User: How can a small protein hold a surface where greasy side chains lie among exposed charges? It has to cover the former without leaving the latter short of partners. My target is a histidine kinase/HSP90-like ATPase domain-containing protein, and I have a 66-residue minibinder.

Target sequence: MEAPTTTQPPVTVRVFNRQFVSEPRGARLARRVGLHKLHTWGIPYLGDASESAALIIGELTANAVTHGRVAGRNFELRLSHMPGDPETPGLLRIEVSDTRGERRPPGPGEVTAPADGSDSGRGLLIVEALADRWAVLDRSPGKTVRAELDLLY

Starting binder: PTRERYRRRLAKLRRTVAKLAPLFDSLLPSILSGSDPDDPDAFAEFRDLFPSIHRLIERRLKPLRA

Here is the predicted structure of the unmutated complex.
């Protein structure tokens, strides 16, 4: 016997999904477009979530351009927002996907400081420091790096 | 409740501070070579990143001090 259909408060999830050219200018545009989208969702510029997202989007999109690029392909930025209230934190999810799955980045707890000053690992150290959770999700082809921020009201 | 809100903010700040040490270790080569006028890009990453991190930490600390 299925539970009866009940009225529940609507669960609001806002989603934004867009591809960008896999070049430095595409990464800069993705950050700018992403922050504007967050603003339209009520996450103000220069607030904690927007500033954290700016750094995270910047690092994830730079990684997609530098290490995940496939000629003729774009990377994808996906933003998901579940608003909360003072008793229940909201959620902001940031996902950047590329098409080069054979180069898997280190996951949470696997990021180490680069021995030779390489800057490829520094971006994930920023994500590790600022995100409340993050993961690398395998796709074939490609991969998605997901970072999540709890929104405190 | 205010207590739970304070606890969440404190936990987030503690986690952020704890994770920054490896980030700054990774920046030291850029900082040290930034005194080299022949490599102007080495310091730029630190110069651009540090104000943003500093501002973020201040923003997270301010509600705890109120």
């Amino acid at each position: 016997m299925e539970a009866p259909t009940t009225t529940q408060p609507p669960v609001t999830v806002r989603v934004f999904n867009r591809q960008f050219v896999s070049e430095p200018r595409g990464a800069r545009l993705a950050r700018r477009v992403g922050l504007h989208k967050l603003h339209t969702w009520g996450i103000p510029y220069l607030g904690d979530a927007s500033e954290s997202a700016a750094l995270i989007i910047g690092e994830l999109t730079a990684n997609a351009v530098t290490h995940g690029r496939v000629a003729g392909r774009n990377f994808e930025l996906r933003l998901s927002h579940m608003p909360g209230d003072p008793e229940t934190p909201g959620l902001l999810r940031i996902e950047v996907s590329d098409t080069r799955g054979e180069r898997r980045p280190p996951g949470p707890g696997e990021v180490t400081a680069p021995a030779d000053g390489s800057d490829s690992g520094r971006g994930l150290l920023i994500v590790e420091a600022l995100a409340d959770r993050w993961a690398v999700l395998d796709r074939s082809p490609g991969k998605t790096v997901r970072a999540e921020l709890d929104l405190l009201y | 409740p205010t207590r739970e809100r304070y606890r969440r903010r404190l936990a987030k700040l503690r986690r952020t501070v704890a994770k920054l040490a490896p980030l700054f270790d990774s920046l030291l080569p850029s900082i040290l070579s930034g005194s080299d006028p022949d490599d102007p890009d080495a310091f730029a990453e630190f110069r651009d990143l540090f104000p943003s991190i500093h501002r973020l930490i201040e923003r997270r600390l301010k509600p705890l001090r109120a």

Expert: All structures and binding outcomes here are computed, not measured. The binder's first helix lays Leu23 against target Leu125 and Ile126, and offers Lys12 and Arg15 to target Asp132 and Lys19 to Glu128. Its second helix sets Leu49 and Leu56 against target Ile126 and Leu130, while Arg55 and Arg60 pair with target Glu51 and Asp48. This design is the first running best, and every swap is in the binder.

User: I need a candidate at least as good as the running best. Does Ser30Glu clear that bar?

Expert: Yes, it is predicted to roughly match it. Ser30, in the first helix, only grazes target Arg122. Glutamate could in principle pair with that arginine, but forms no lasting contact. The running best stays.

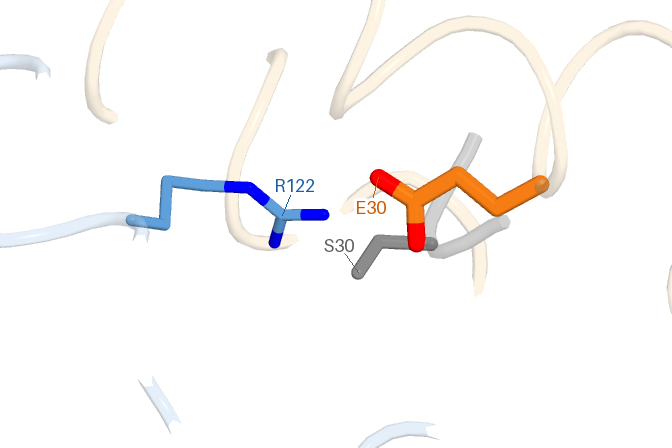
Ser30Glu beside target Arg122, with the old side chain gray, the new one orange and target residues blue. These views use one predicted model apiece and draw its polar contacts as dashes; the discussion ignores those that don't recur across predictions.

User: Characterise the binding outcome of Arg9Tyr.

Expert: Greatly impaired binding is predicted. Arg9, in the first helix, rests against target Leu152, and with tyrosine the binder has no reliable placement. A long, flexible cation may suit this spot near the target chain's end better than a rigid ring. Arg9 stays.

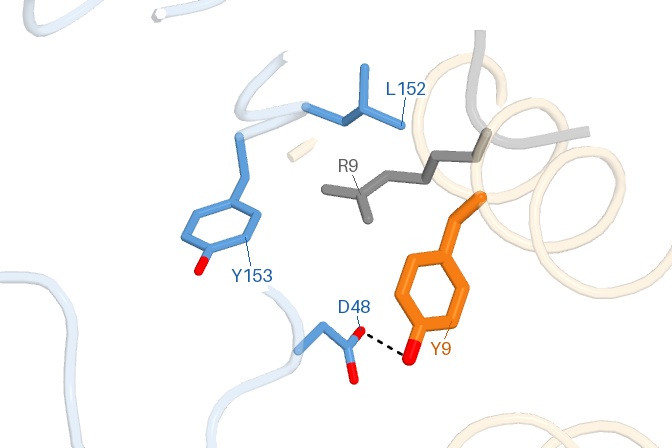
Arg9Tyr with target Asp48, Leu152 and Tyr153.

User: Does Phe46Leu bind less or more avidly than the running best?

Expert: Less avidly, by prediction, so it is set aside. Binder Phe46, in the second helix, has no persistent contact with the target, yet the variant's position becomes uncertain. The contacts do not explain this loss.

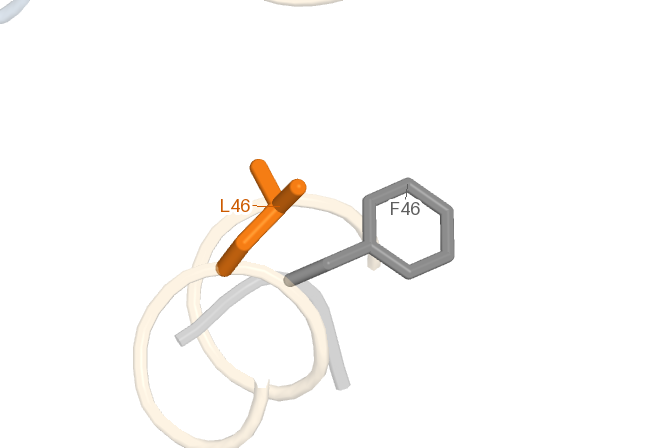
Phe46Leu, with no target residue near enough to draw.

User: Does Ile57Val at least equal the running best?

Expert: Yes, it is expected to be about level. Neither side chain engages the target from this second-helix position. Elsewhere, binder Ser26 loses a hydrogen bond to target Arg122, and binder Arg59 shifts its packing from target Asp48 to Leu46. Ile57 stays.

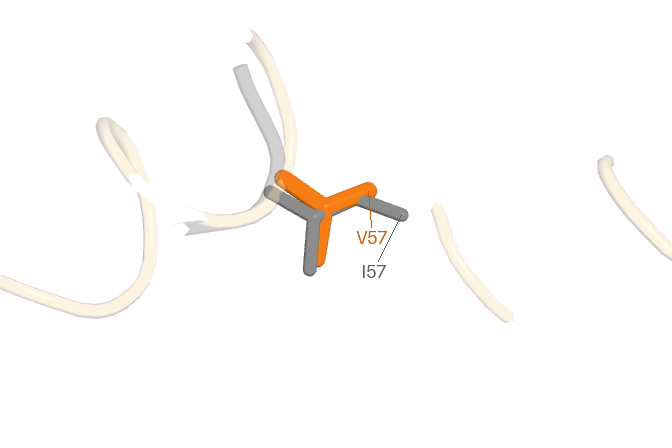
Ile57Val, with no target residue close enough to show.

User: How would you characterise Leu49Arg?

Expert: Predicted binding is impaired. Binder Leu49 lies against target Ile126, and the arginine variant finds no dependable pose. Putting a charge on a hydrophobic patch is a likely cause. Leucine stays.

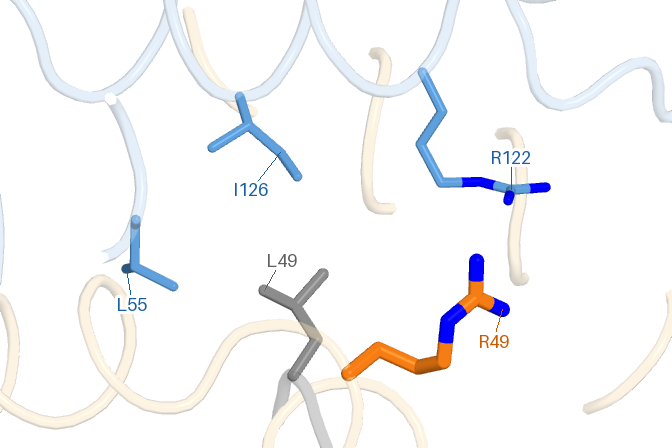
Leu49Arg laid onto the earlier pose, with target Leu55, Arg122 and Ile126.

User: Is binding less or more avid with Arg9Tyr, Thr16Glu and Phe43Lys together?

Expert: Far less avid, the prediction says, and no binding position is convincing. Originally Arg9 meets target Leu152, Thr16 brushes target Ala129 and Leu130, and Phe43 makes no regular contact. Arg9Tyr alone is already very costly, so this says little about the other two. None is kept.

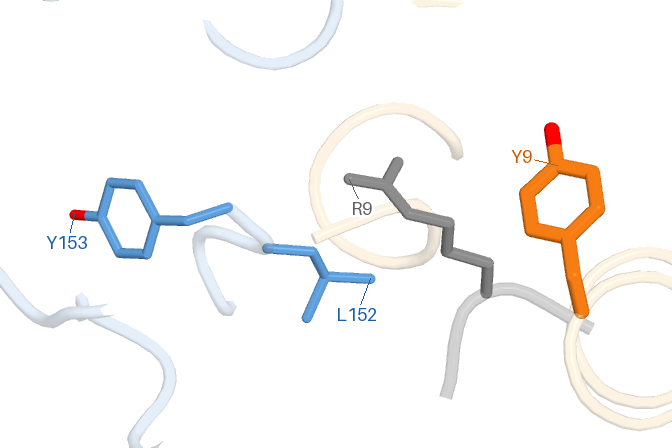
Arg9Tyr laid onto the earlier pose, with target Leu152 and Tyr153.

User: Does Arg59His meet the standard of the running best?

Expert: Yes, and it is predicted to surpass it. Like arginine, this second-helix histidine hydrogen-bonds to the backbone of target Leu46 and sits against Gly47 and Asp48. Binder Arg5 also gains contact with target Pro86. A compact ring may make the same contacts with less flexibility to lose, though the contacts alone do not settle why. This becomes the running best.

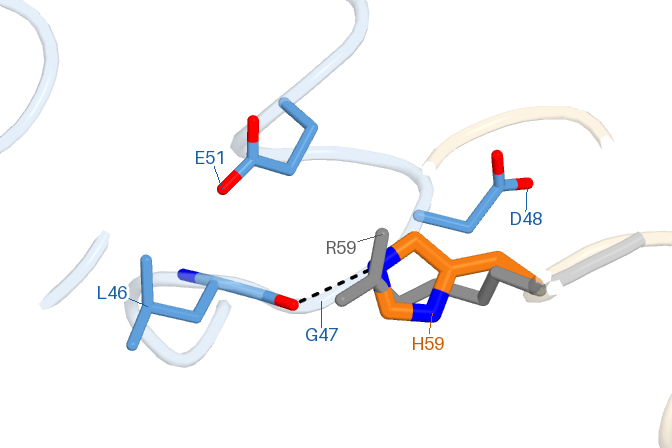
Arg59His with target Leu46, Gly47, Asp48 and Glu51.

User: Characterise Leu23Phe with Phe46Leu and Ile53Ala.

Expert: Severely impaired binding is expected, with no trustworthy pose. Binder Leu23 nestles against target Arg122, Leu125 and Ile126, while Phe46 and Ile53 have no lasting target contacts. Phe46Leu costs something alone, but the blame here cannot be apportioned. All three are dropped.

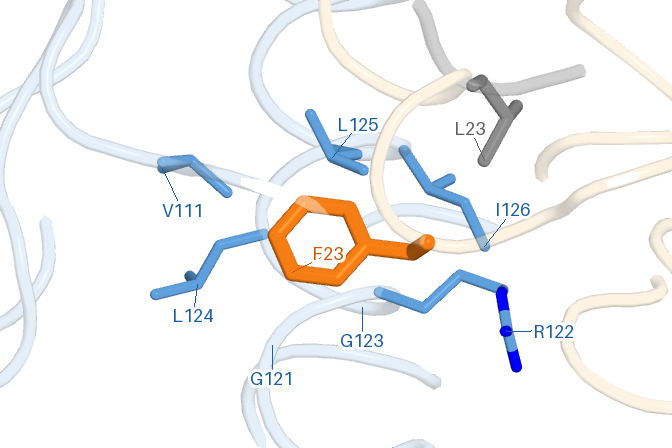
Leu23Phe laid onto the earlier pose, with target residues including Arg122, Leu125 and Ile126.

User: Do Thr16Glu, Leu23Phe and Ser30Glu give less or more avid binding?

Expert: Much less avid in the model, which cannot place the binder confidently. Of these first-helix residues, Leu23 covers the hydrophobic patch, Thr16 skims target Ala129 and Ser30 stays clear. Ser30Glu is neutral alone, which suggests the other swaps or the combination are responsible. The running best stands.

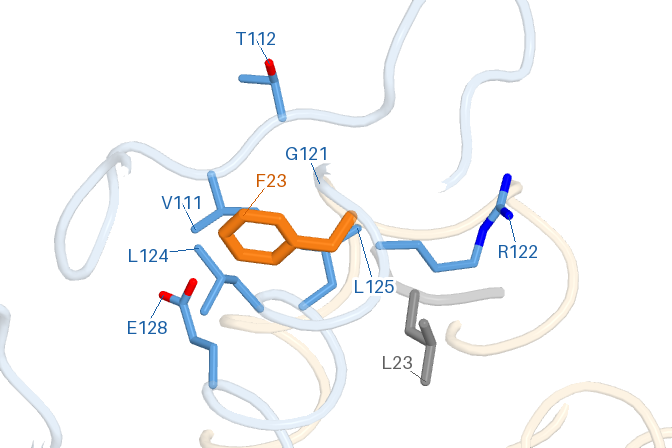
Leu23Phe laid onto the earlier pose, with target residues including Arg122, Leu125 and Glu128.

User: Does a candidate with Arg9Glu, Lys12Arg and Pro22Asn clear the bar?

Expert: No, it is predicted to fall far short, and its pose is uncertain. In the running best, Arg9 hydrogen-bonds to the backbone of target Leu152 and Tyr153, Lys12 binds target Asp132 and the Asp150 backbone, and Pro22 grazes target Leu125. Glutamate cannot donate Arg9's hydrogen bonds and brings negative charge toward an acidic region, a plausible but unisolated cause. Nothing carries forward.

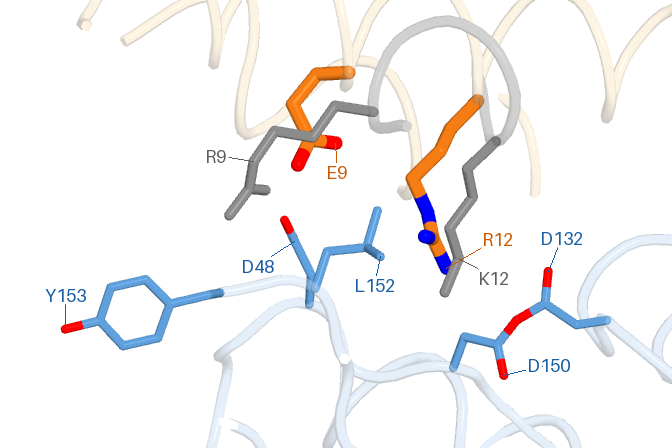
Lys12Arg and Arg9Glu with target Asp48, Asp132, Asp150, Leu152 and Tyr153.

User: What is the outcome of Lys12Arg, Glu45Asp and His59Arg?

Expert: Impaired binding is predicted. Arg12 keeps the lysine's contacts and adds target Leu152 and a salt bridge to Asp48. The shorter Asp45, however, loses glutamate's salt bridge to target Arg122, and Arg59 undoes a favorable swap despite touching the same residues. Binder Arg5 also leaves target Pro86, and Ser26 loses a hydrogen bond to Arg122. An extra salt bridge is no guarantee of progress, and the set is discarded.

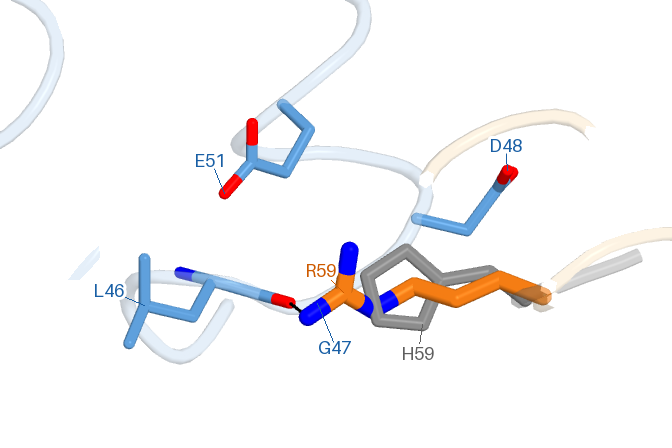
His59Arg with target Leu46, Gly47, Asp48 and Glu51.

User: Does Arg55Met bind less or more avidly?

Expert: Far less avidly, as modelled. Binder Arg55 forms a salt bridge with target Glu51, and the methionine variant has no well-defined placement. Methionine is long but uncharged, so the charge pairing probably matters. Arg55 stays.

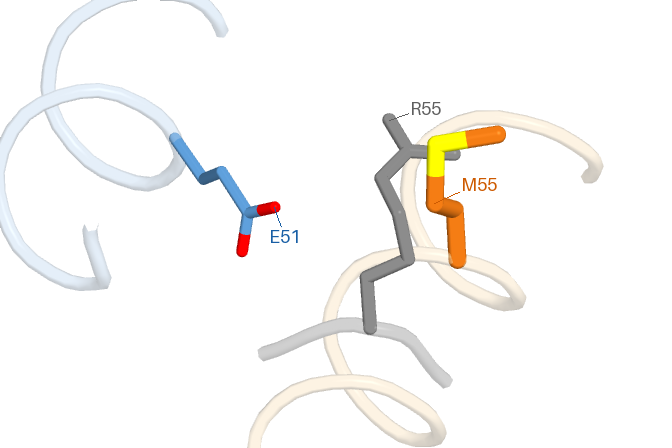
Arg55Met beside target Glu51.

User: Is the combination of Arg15Lys, Glu45Ile and Ile53Thr at least as good as the running best?

Expert: No, it is expected to fall well short, with no credible pose. Binder Arg15 pairs with target Asp132, Glu45 pairs with target Arg122 while lying near the like-charged Asp119, and Ile53 makes no consistent contact. Lysine shortens the reach and isoleucine removes a polar partner, but neither effect is isolated. None is adopted.

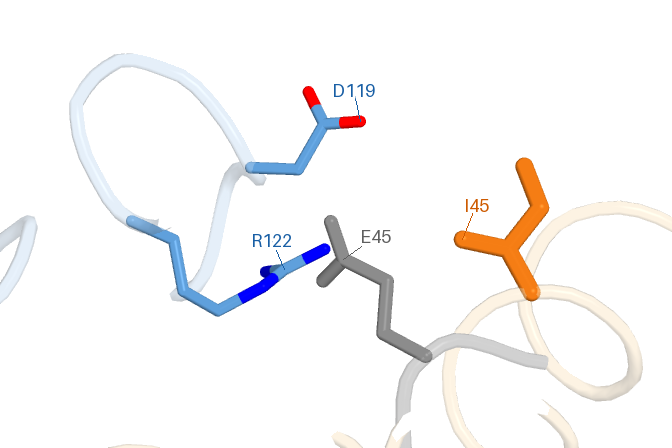
Glu45Ile with target Asp119 and Arg122.

User: Characterise Arg5Gln, Leu27Tyr and Glu45Gln together.

Expert: Improved binding is predicted. Gln5 hydrogen-bonds to the backbone of target Pro86, where arginine bonded to that of Tyr153. Tyr27 leans on target Arg122 as leucine did, while binder Leu23 loses that contact. Gln45 only brushes Arg122, giving up the salt bridge but also the repulsion from target Asp119. That relief, or an aromatic face against arginine, may help, though credit belongs to the set. It becomes the running best.

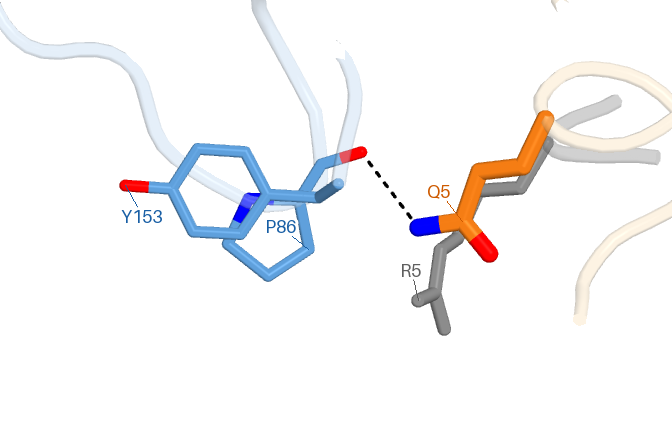
Arg5Gln with target Pro86 and Tyr153.

User: On this background, does Leu49Arg bind less or more avidly?

Expert: Much less avidly, by prediction. Arg49 still touches target Ile126 and adds a salt bridge to target Glu59, while binder Leu56 shifts from target Glu51 to Asp48. The new pairing seemingly cannot repay the cost of a charge on the hydrophobic patch. Leucine stays again.

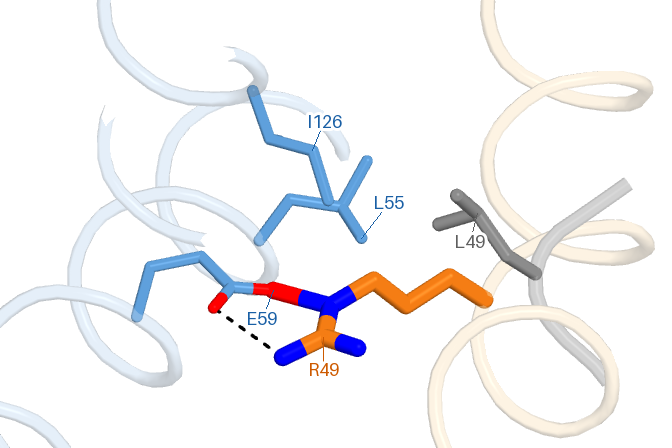
Leu49Arg with target Leu55, Glu59 and Ile126.

User: Do Gln5Trp, Arg15Tyr and Ser52Asn together clear the bar?

Expert: No, predicted binding falls far below it, and the binder's placement is unreliable. The swaps replace Gln5 at target Pro86, Arg15 at target Asp132, and the small binder Ser52 against target Leu55. Lost charge pairing or added bulk could be responsible. The running best is unchanged.

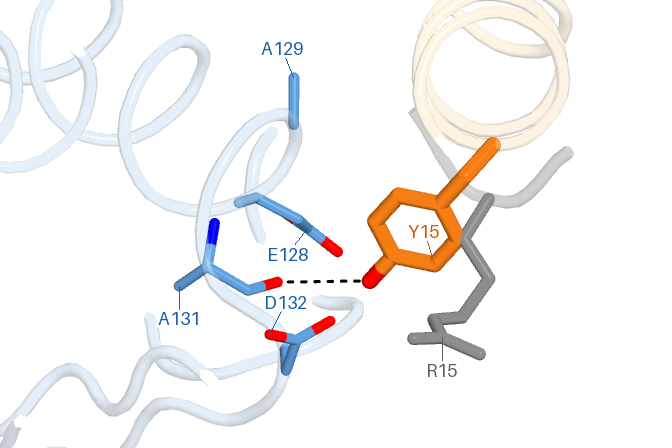
Arg15Tyr with target Glu128, Ala129, Ala131 and Asp132.

User: How do Arg9Ile, Arg15Asn and Arg55His fare?

Expert: Greatly impaired binding is predicted, in a different pose. Ile9 and Asn15 lose the arginines' hold on target Leu152, Tyr153 and Asp132. His55 touches target Glu51, Leu55 and Leu130 and hydrogen-bonds to target Ser52, but lacks the salt bridge. Removing these cations together probably unmoors the binder from the acidic surface. All are rejected.

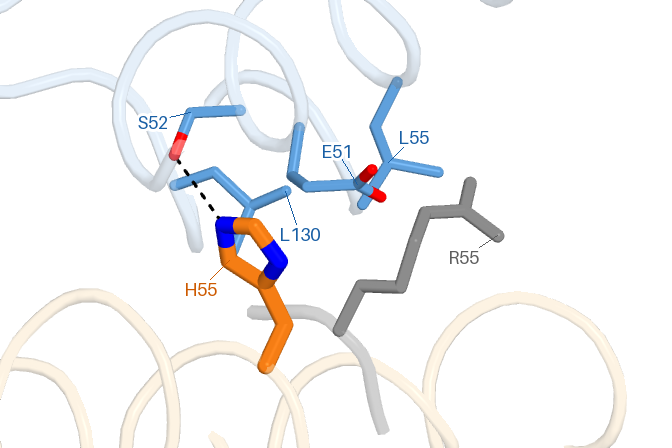
Arg55His with the old binder laid onto the new pose, beside target Glu51, Ser52, Leu55 and Leu130.

User: Is binding less or more avid with Phe46Leu, Phe50Thr and Leu56Ile?

Expert: More avid, according to the prediction. Binder positions 46 and 50 stay off the target before and after. Ile56 keeps leucine's contacts with target Glu51 and Leu130 but leaves Ser52. Binder Leu49 now reaches target Leu55, and Ile53 reaches Leu130, so the second helix may seat better on the hydrophobic patch. Since Phe46Leu hurts alone in the starting design, context appears to matter. The trio enters the running best.

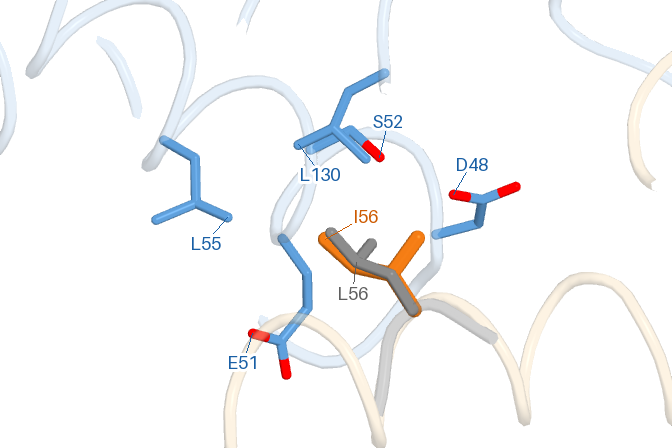
Leu56Ile with target Asp48, Glu51, Ser52, Leu55 and Leu130.

User: Does a candidate with Leu23Phe, Pro29Arg and Asp39Arg reach the running best?

Expert: Yes, it is predicted to be about equal. Phe23 covers target Leu125 and Ile126 as leucine does, so the ring can be accommodated here. Position 29 stays off the target, and Arg39, in the binder's loop, newly skims target Gly117, Ser118 and Asp119. Binder Ile53 moves from target Leu130 to Ile126, while Leu49 loses Leu55 and Ile126. The running best stays.

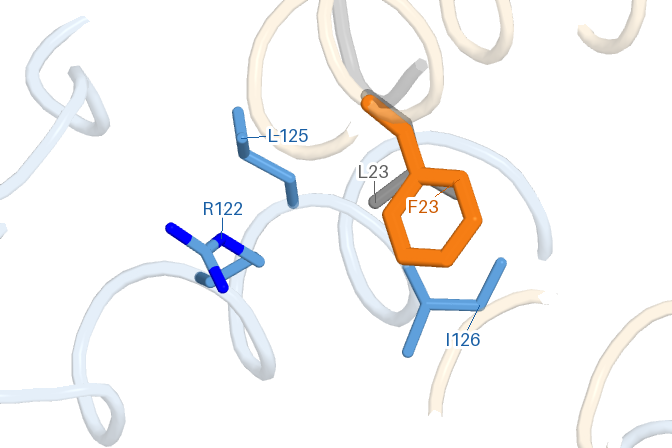
Leu23Phe with target Arg122, Leu125 and Ile126.

User: Which design is best overall, and what does this target want?

Expert: The best carries Arg5Gln, Leu27Tyr, Glu45Gln, Phe46Leu, Phe50Thr, Leu56Ile and Arg59His. It is predicted to bind far better than the start, with a confidently modelled interface.

Final binder: PTREQYRRRLAKLRRTVAKLAPLFDSYLPSILSGSDPDDPDAFAQLRDLTPSIHRIIEHRLKPLRA

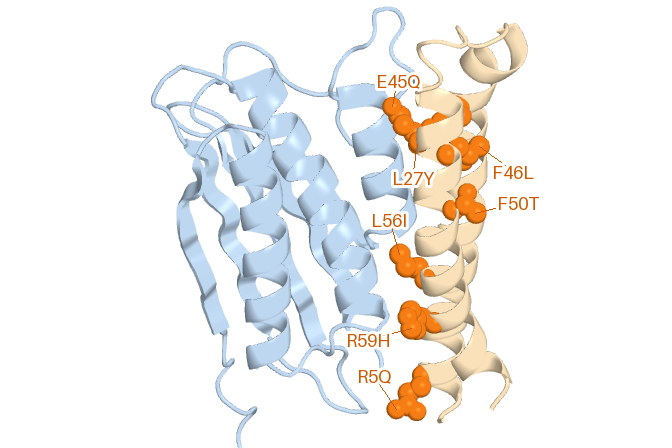
The final complex, with the target pale blue, the binder pale orange and side chains that differ from the start as orange spheres.

The predictions favor a hydrophobic center, with binder Leu23, Leu49, Ile53 and Ile56 covering target Leu55, Leu125, Ile126 and Leu130. Around it they favor cations: binder Lys12 and Arg15 at target Asp132, Lys19 at Glu128, Arg55 at Glu51 and Arg60 at Asp48, plus Arg9 at the backbone of target Leu152 and Tyr153. Single swaps support Arg9, Leu49 and Arg55 most directly.

At the edges, they favor neutral hydrogen-bonding residues: binder His59 at the target Leu46 backbone and, with less direct evidence, Gln5 at Pro86 and Ser26, Tyr27 and Gln45 around Arg122. They disfavor arginine at binder position 49, even with a salt bridge, and replacing Arg9 or Arg55. Every candidate lacking Arg15 also fares badly, though always with other swaps. Residues that never touch the target can still matter, so changes there are best judged in combination.